Mutating a minibinder against the phosphocarrier protein HPr

The starting design is a 74-residue helical minibinder that lays its first two helices, and the loop between them, against an HPr family phosphocarrier protein from Eubacteriales.

Target sequence: MIVKPITFPNHQPLNRTLAAQVVQTASRFDARVMIRRHQKVVNAKSMLGLLSLDADEQNEMFLVCDGADEEAASAAVLPFFEA

Starting design: GEEEEKREVINLLKRDLEEFPNLSKEEAKRIFRFLRRNLGVDKDLEYYFVKEFYRKPRGKGHFYRVLKKIIERL

Predicted structure:
Amino acid sequence: MIVKPITFPNHQPLNRTLAAQVVQTASRFDARVMIRRHQKVVNAKSMLGLLSLDADEQNEMFLVCDGADEEAASAAVLPFFEA
Amino acid sequence: GEEEEKREVINLLKRDLEEFPNLSKEEAKRIFRFLRRNLGVDKDLEYYFVKEFYRKPRGKGHFYRVLKKIIERL
Repeated sequence: MIVKPITFPNHQPLNRTLAAQVVQTASRFDARVMIRRHQKVVNAKSMLGLLSLDADEQNEMFLVCDGADEEAASAAVLPFFEA
Repeated sequence: GEEEEKREVINLLKRDLEEFPNLSKEEAKRIFRFLRRNLGVDKDLEYYFVKEFYRKPRGKGHFYRVLKKIIERL
């Protein structure tokens, strides 16, 4: 399991281009690709899941990848988010 | 281009709707803001969302059904 701290780019909600890129990129991997914020976990392979996230939330946010290709998944998805 | 990208996003939203039968009011608000800003929403759909947003929710599935109707018409 890989866990990396992330933020929304420029602390702004994801636009349609970025949201689609995250979903499409995450979907290439067998690993679970999730975004965790305190008590909430959303599937990064889900467009609706991503759009449910609050860009103004102050709690730390984490990219979580868990599966056989978790390292490749993390390396591919992490660049869409600020560390 | 732009229209193809919008259609792809709409298709992903349609695919993922079943995952969220119990959308919260705040989640629905965020999702609708995305639709309006990124995909375009006509005046009838905006009026419908605003009306449903301020009424008493009709159970846990209320906002799922509201957004489903909107997304299906995009």

The binder's helix 1 runs past target R16, M47 and L48, while helix 2 reaches from target K40 across L51 to R16. All structures and binding effects here are computed, not measured. Each trial mutates the baseline, meaning the best design so far, and is compared with it.

The first trial pairs E5N with E27D. In helix 1, binder E5 touches target T17 and forms a salt bridge with R16; in helix 2, binder E27 pairs with target K40 and rests on S52. Would the variant bind more weakly or more strongly? More strongly, the prediction says, and both mutations enter the baseline. N5 hydrogen-bonds to target R16, D27 keeps the salt bridge, and binder L12 and I31 gain packing. Shorter side chains may allow a closer fit, though neither can be credited alone.

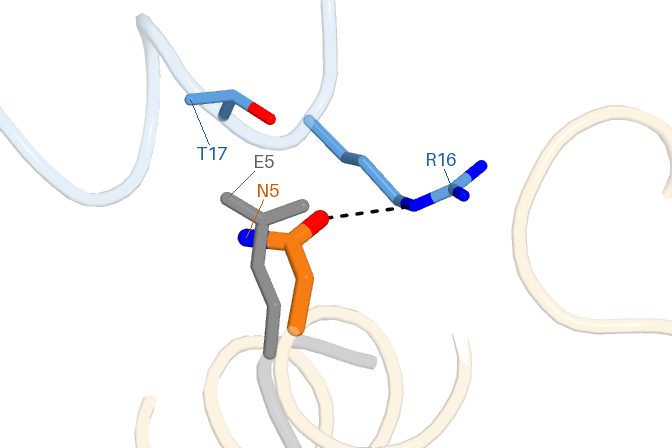
E5N beside target R16 and T17, with the old side chain gray, the new one orange and target residues blue. Here and below, any dashes link polar atoms that lie close in one sampled model; only those that persist from model to model count as bonds in the text.

K6L alters a helix 1 lysine that lies against target R16. Would the binder lose grip? Yes, its predicted grip loosens. Leucine only grazes the arginine, perhaps because it lacks lysine's long, flexible reach.

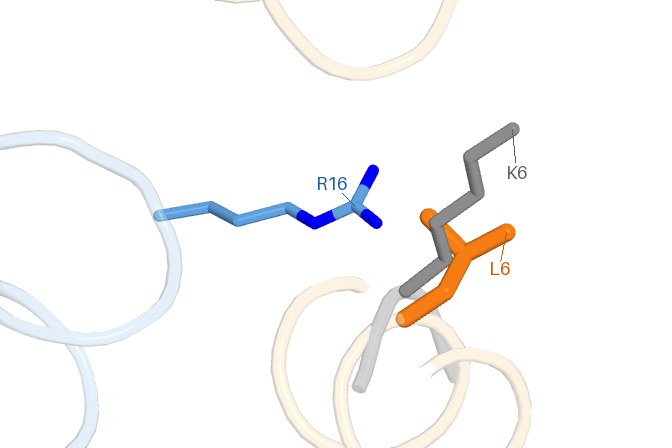
K6L beside target R16.

D16E and F34M come together. Binder D16, in helix 1, sits on target S46, and F34, in helix 2, covers target R16 and L51. Does the pair help, hurt or do neither? It hurts predicted binding badly, leaving no reliable model of the complex. A longer acid or a missing ring could be responsible.

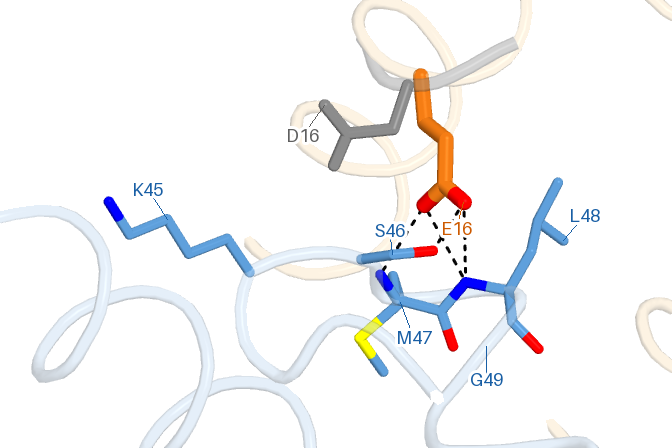
D16E with target K45 through G49.

L13Y and Y64L exchange side chain types between helices 1 and 4. Binder L13 touches target M47 and L48, and Y64 also touches L48. Is binding weaker or stronger? Far weaker, by prediction, with no trustworthy placement. This hydrophobic patch may need a precise fit, but the two effects cannot be separated.

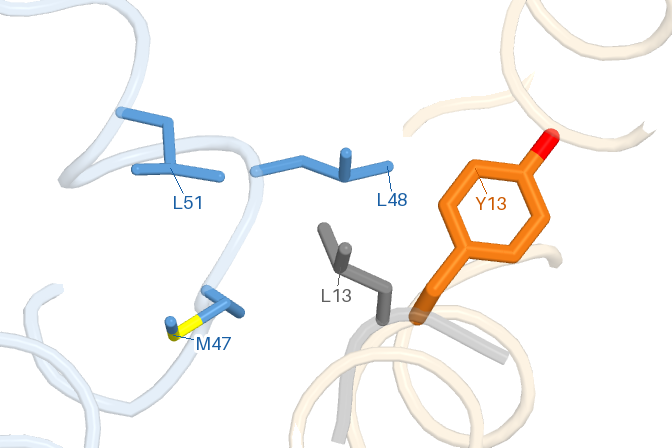
L13Y with target M47, L48 and L51.

N38E changes a helix 2 residue that packs against target R16 and hydrogen-bonds to it through the backbone. Would the grip slip? No, it tightens in the model, and E38 joins the baseline. Glutamate adds a salt bridge and another hydrogen bond to target R16 and touches N15, while binder R37 bonds to the backbone of target L14. Matching the arginine's charge probably drives the gain.

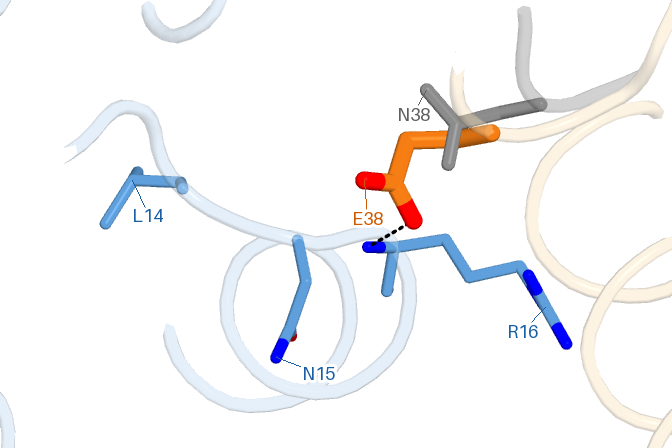
N38E with target L14, N15 and R16.

R30W replaces a helix 2 arginine that forms salt bridges with target D54 and E57 and bonds to the S52 backbone, though it lies near the like-charged K40. Is this helpful, harmful or neutral? Harmful to predicted binding. Tryptophan still rests on target S52 and D54 but loses the polar bonds, which apparently outweigh any repulsion.

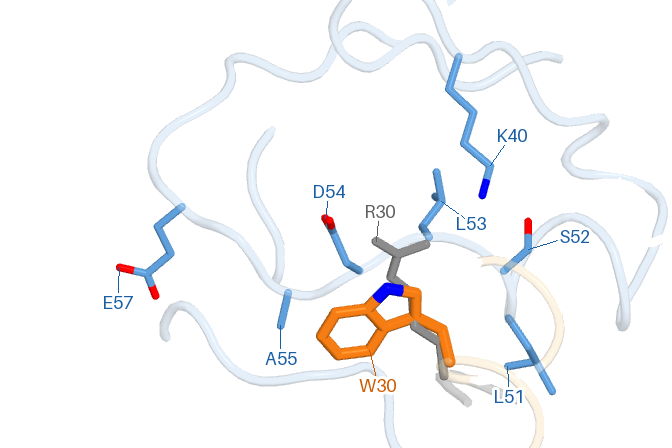
R30W with target K40, S52, D54 and E57.

E38A trims the binder glutamate that pairs with target R16 and touches N15. Would binding weaken or strengthen? It is predicted to weaken sharply. Alanine keeps a backbone bond and some packing on R16, but the salt bridge goes, and binder F34 leaves target N15 and A19. The polar tip seems important, although the contacts do not fully explain so steep a drop.

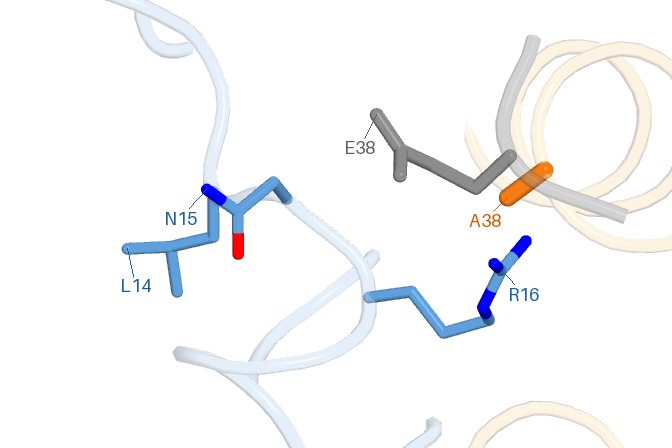
E38A with target L14, N15 and R16.

F34A and R37A shorten two helix 2 residues. Binder F34 spans target N15, R16, A19 and L51, while R37 touches target P13 and bonds to the L14 backbone. Does the binder lose its hold? Yes, the modelled hold is much looser. A34 reaches only L51, and A37 has no lasting contact. Lost surface coverage is a plausible cause, shared in unknown proportion.

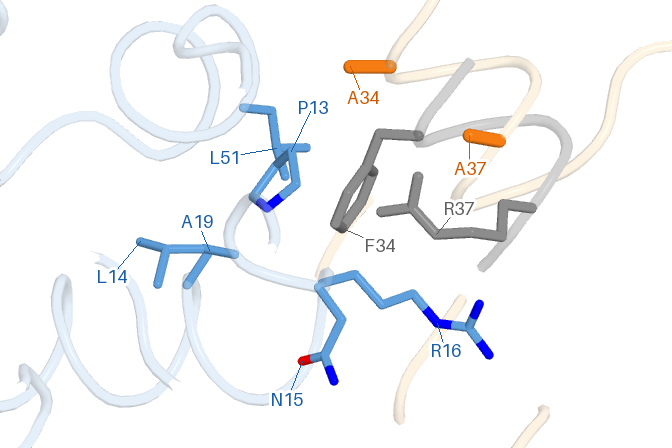
F34A and R37A with target P13 through R16, A19 and L51.

I31T alters a helix 2 isoleucine nestled against target L48, L51 and S52. Is it a help, a hindrance or neither? A hindrance, as computed. Threonine keeps only L48, and binder D27 and R30 lose contacts with target S52. A smaller, polar side chain probably fills this greasy spot poorly.

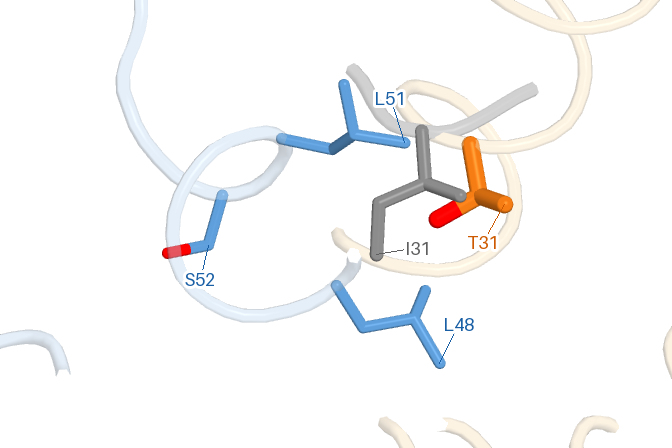
I31T with target L48, L51 and S52.

R37S removes the binder arginine that reaches target P13 and L14. Is the variant weaker or stronger? Probably neither: predicted binding is about equal, and the baseline stays. Serine makes no steady contact, so those interactions look dispensable. That points toward F34A as the main cost in the double alanine variant.

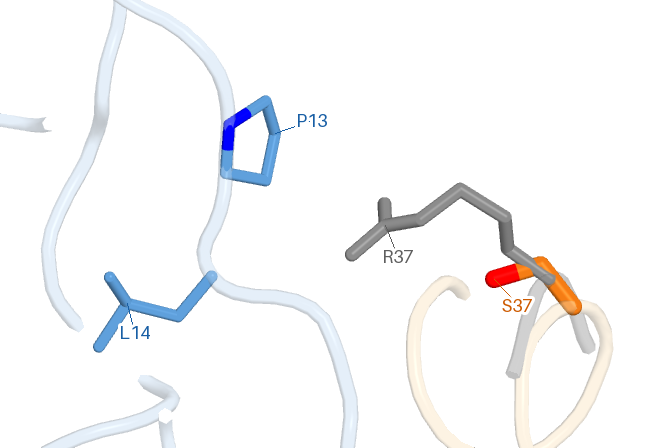
R37S with target P13 and L14.

E2V and E38M replace acids in binder helices 1 and 2, each salt-bridged to target R16. Would the grip give way? Yes, severely in the prediction, which finds no dependable arrangement. Hydrophobic side chains cannot offset the arginine's charge, but this pair does not isolate either loss.

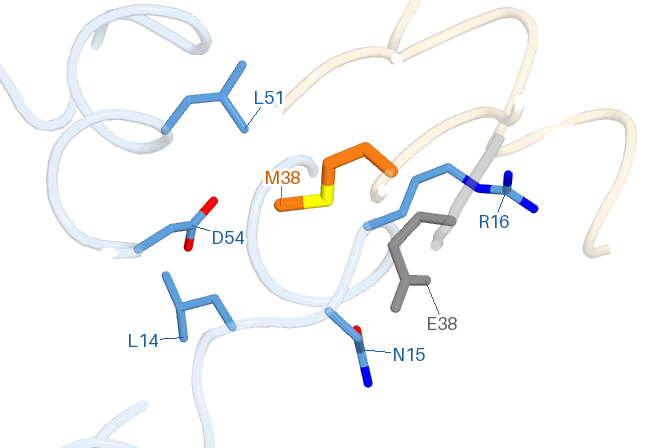
E38M with target L14, N15, R16, L51 and D54.

D27N takes the charge off the binder aspartate that pairs with target K40 and rests on S52. Does it help, hurt or change nothing? It hurts in the model. Asparagine scarcely reaches either partner, and binder I31 loses packing on target L51 and S52. Since the two side chains are similar in size, charge is probably what matters.

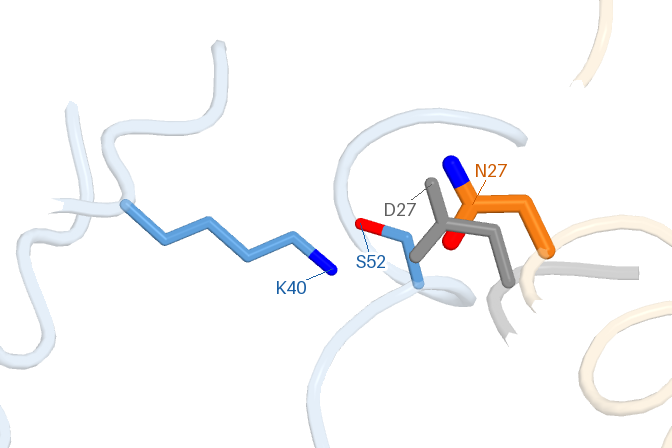
D27N with target K40 and S52.

R15Q comes with F34V. Binder R15, in helix 1, bonds to the backbone of target K45, and F34 covers target N15, R16, A19 and L51. Would the result bind less tightly or more? Much less tightly, the model suggests. Q15 has no stable contact and V34 retains only L51. Every variant lacking the F34 ring has fared badly, though each carries a second mutation.

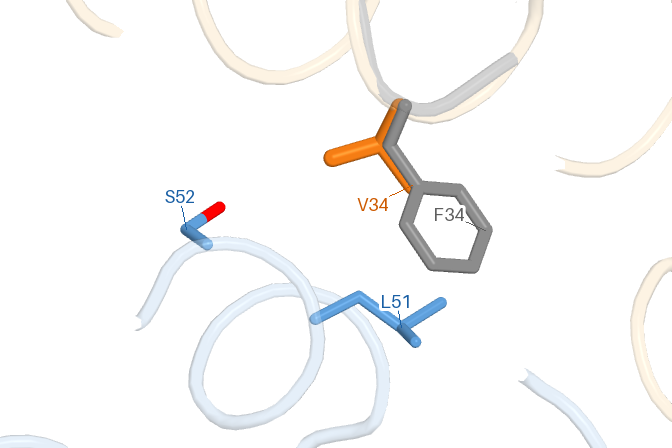
F34V with target L51 and S52, the old binder laid onto the new pose.

E38L puts leucine where the binder's glutamate bonds to target R16. Does the hold loosen? Yes, the expected loss is large, and no convincing complex emerges. Leucine offers bulk without charge or a polar tip, which apparently does not suit this site.

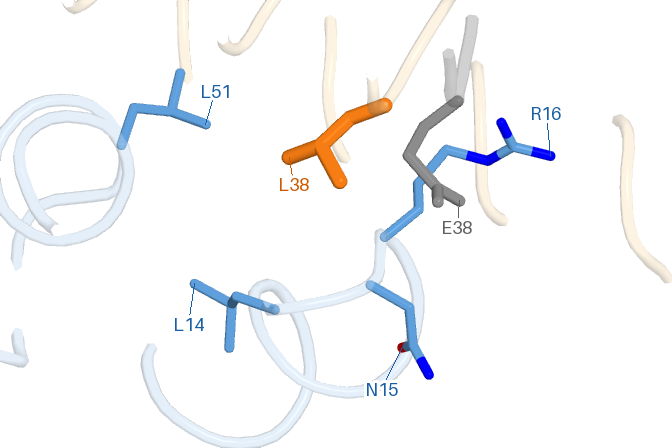
E38L with target L14, N15, R16 and L51.

E38K reverses the charge of that same partner of target R16. Is the effect good, bad or neutral? Very bad for predicted binding. Lysine keeps only a backbone hydrogen bond to R16, and binder F34 and R37 lose contacts too. Repulsion from the arginine probably compounds the missing salt bridge.

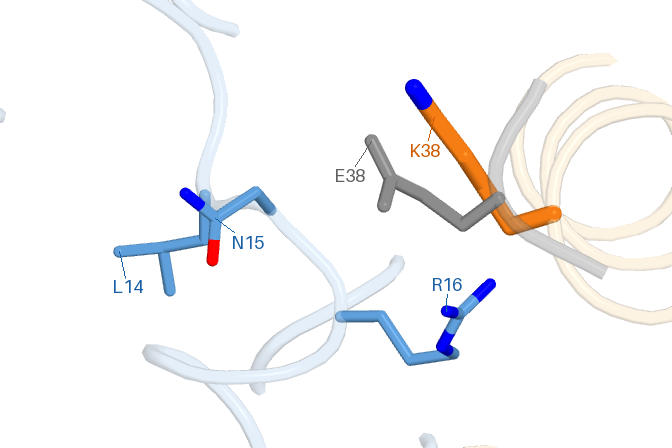
E38K with target L14, N15 and R16.

L23A changes a residue in the binder loop between helices 1 and 2 that has no steady contact with the target. Would binding be weaker or stronger? Stronger, according to the model, and A23 is carried forward. Alanine makes no lasting contact either, but binder L17 now packs on target L48 and F20 on S52. The loop may settle differently, an indirect effect that the contacts cannot confirm.

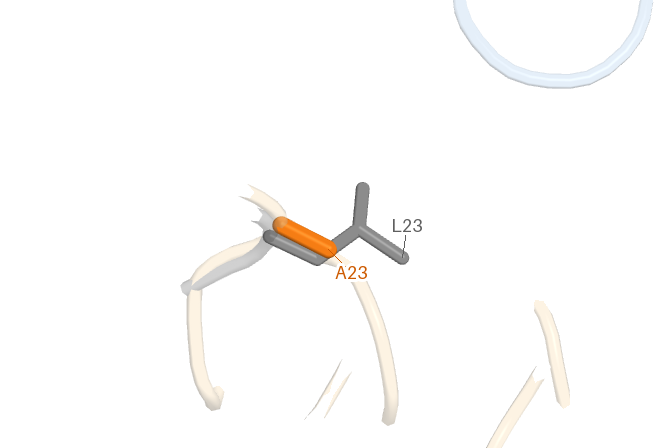
L23A, with no target residue close enough to be drawn.

F20I changes a phenylalanine in the same loop, lying across target L48, G49 and S52. Would the binder lose grip? Yes, the computed grip weakens. Isoleucine touches only L48, suggesting that a broad, flat ring covers the surface around the glycine better.

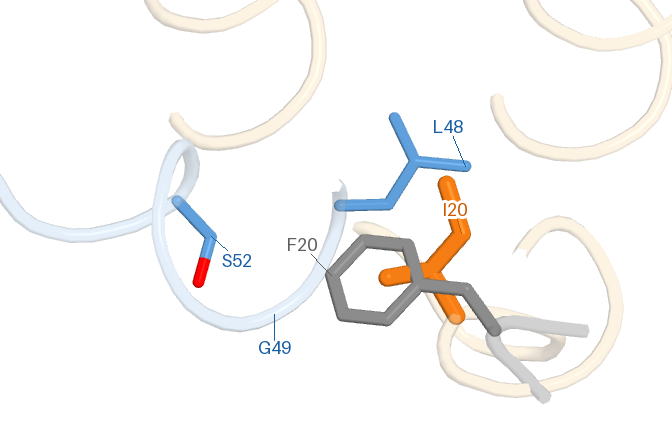
F20I with target L48, G49 and S52.

L13Q replaces the helix 1 leucine that sits on target M47 and L48. Does it help, hurt or leave things level? It greatly hurts predicted binding, and the binder can no longer be placed with confidence. Burying a polar amide here is probably costly, which fits the earlier variant containing tyrosine at this position.

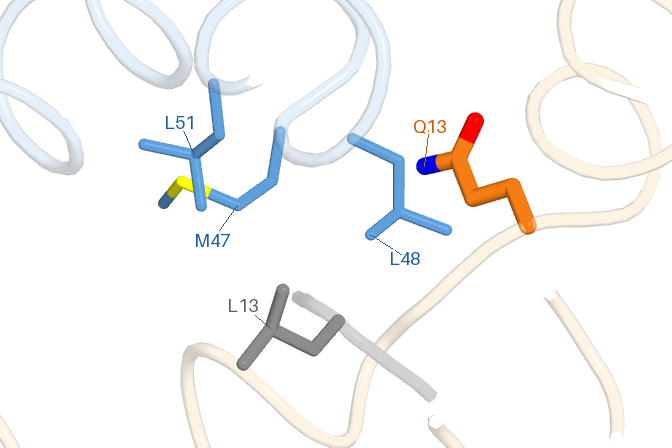
L13Q with target M47, L48 and L51, the variant laid onto the earlier design's pose.

The best design overall carries E5N, L23A, E27D and N38E. It has a confidently modelled interface and is predicted to bind far better than the start.

Final design: GEEENKREVINLLKRDLEEFPNASKEDAKRIFRFLRRELGVDKDLEYYFVKEFYRKPRGKGHFYRVLKKIIERL

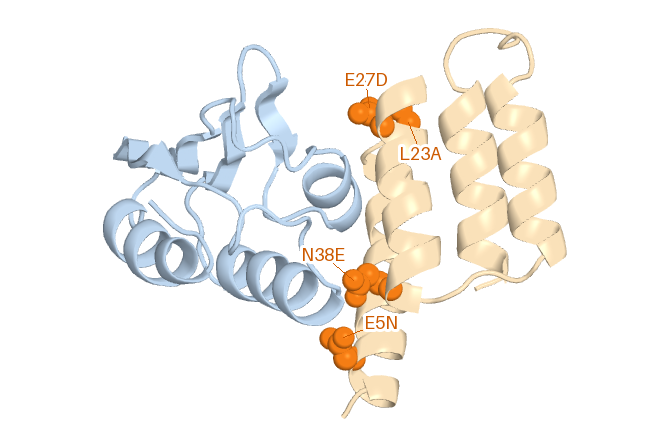
The whole final complex, with the target pale blue, the binder pale orange and side chains that differ from the start as orange spheres.

The predictions favor a hydrophobic center with matched charges around it. Target M47, L48 and L51 are best covered by binder L13 and I31, with the ring of F20 over target G49 and, less certainly, the ring of F34 toward target A19. Target R16 favors glutamate at binder position 38, with E2, N5 and K6 alongside. Target K40 favors an acid at binder position 27, and target D54 an arginine at 30. Binder position 37 tolerates serine, and loop position 23 does better with alanine than leucine. The changes to avoid are polar residues in the center, the loss of those rings or charge pairs, and a hydrophobic or positive side chain at binder position 38.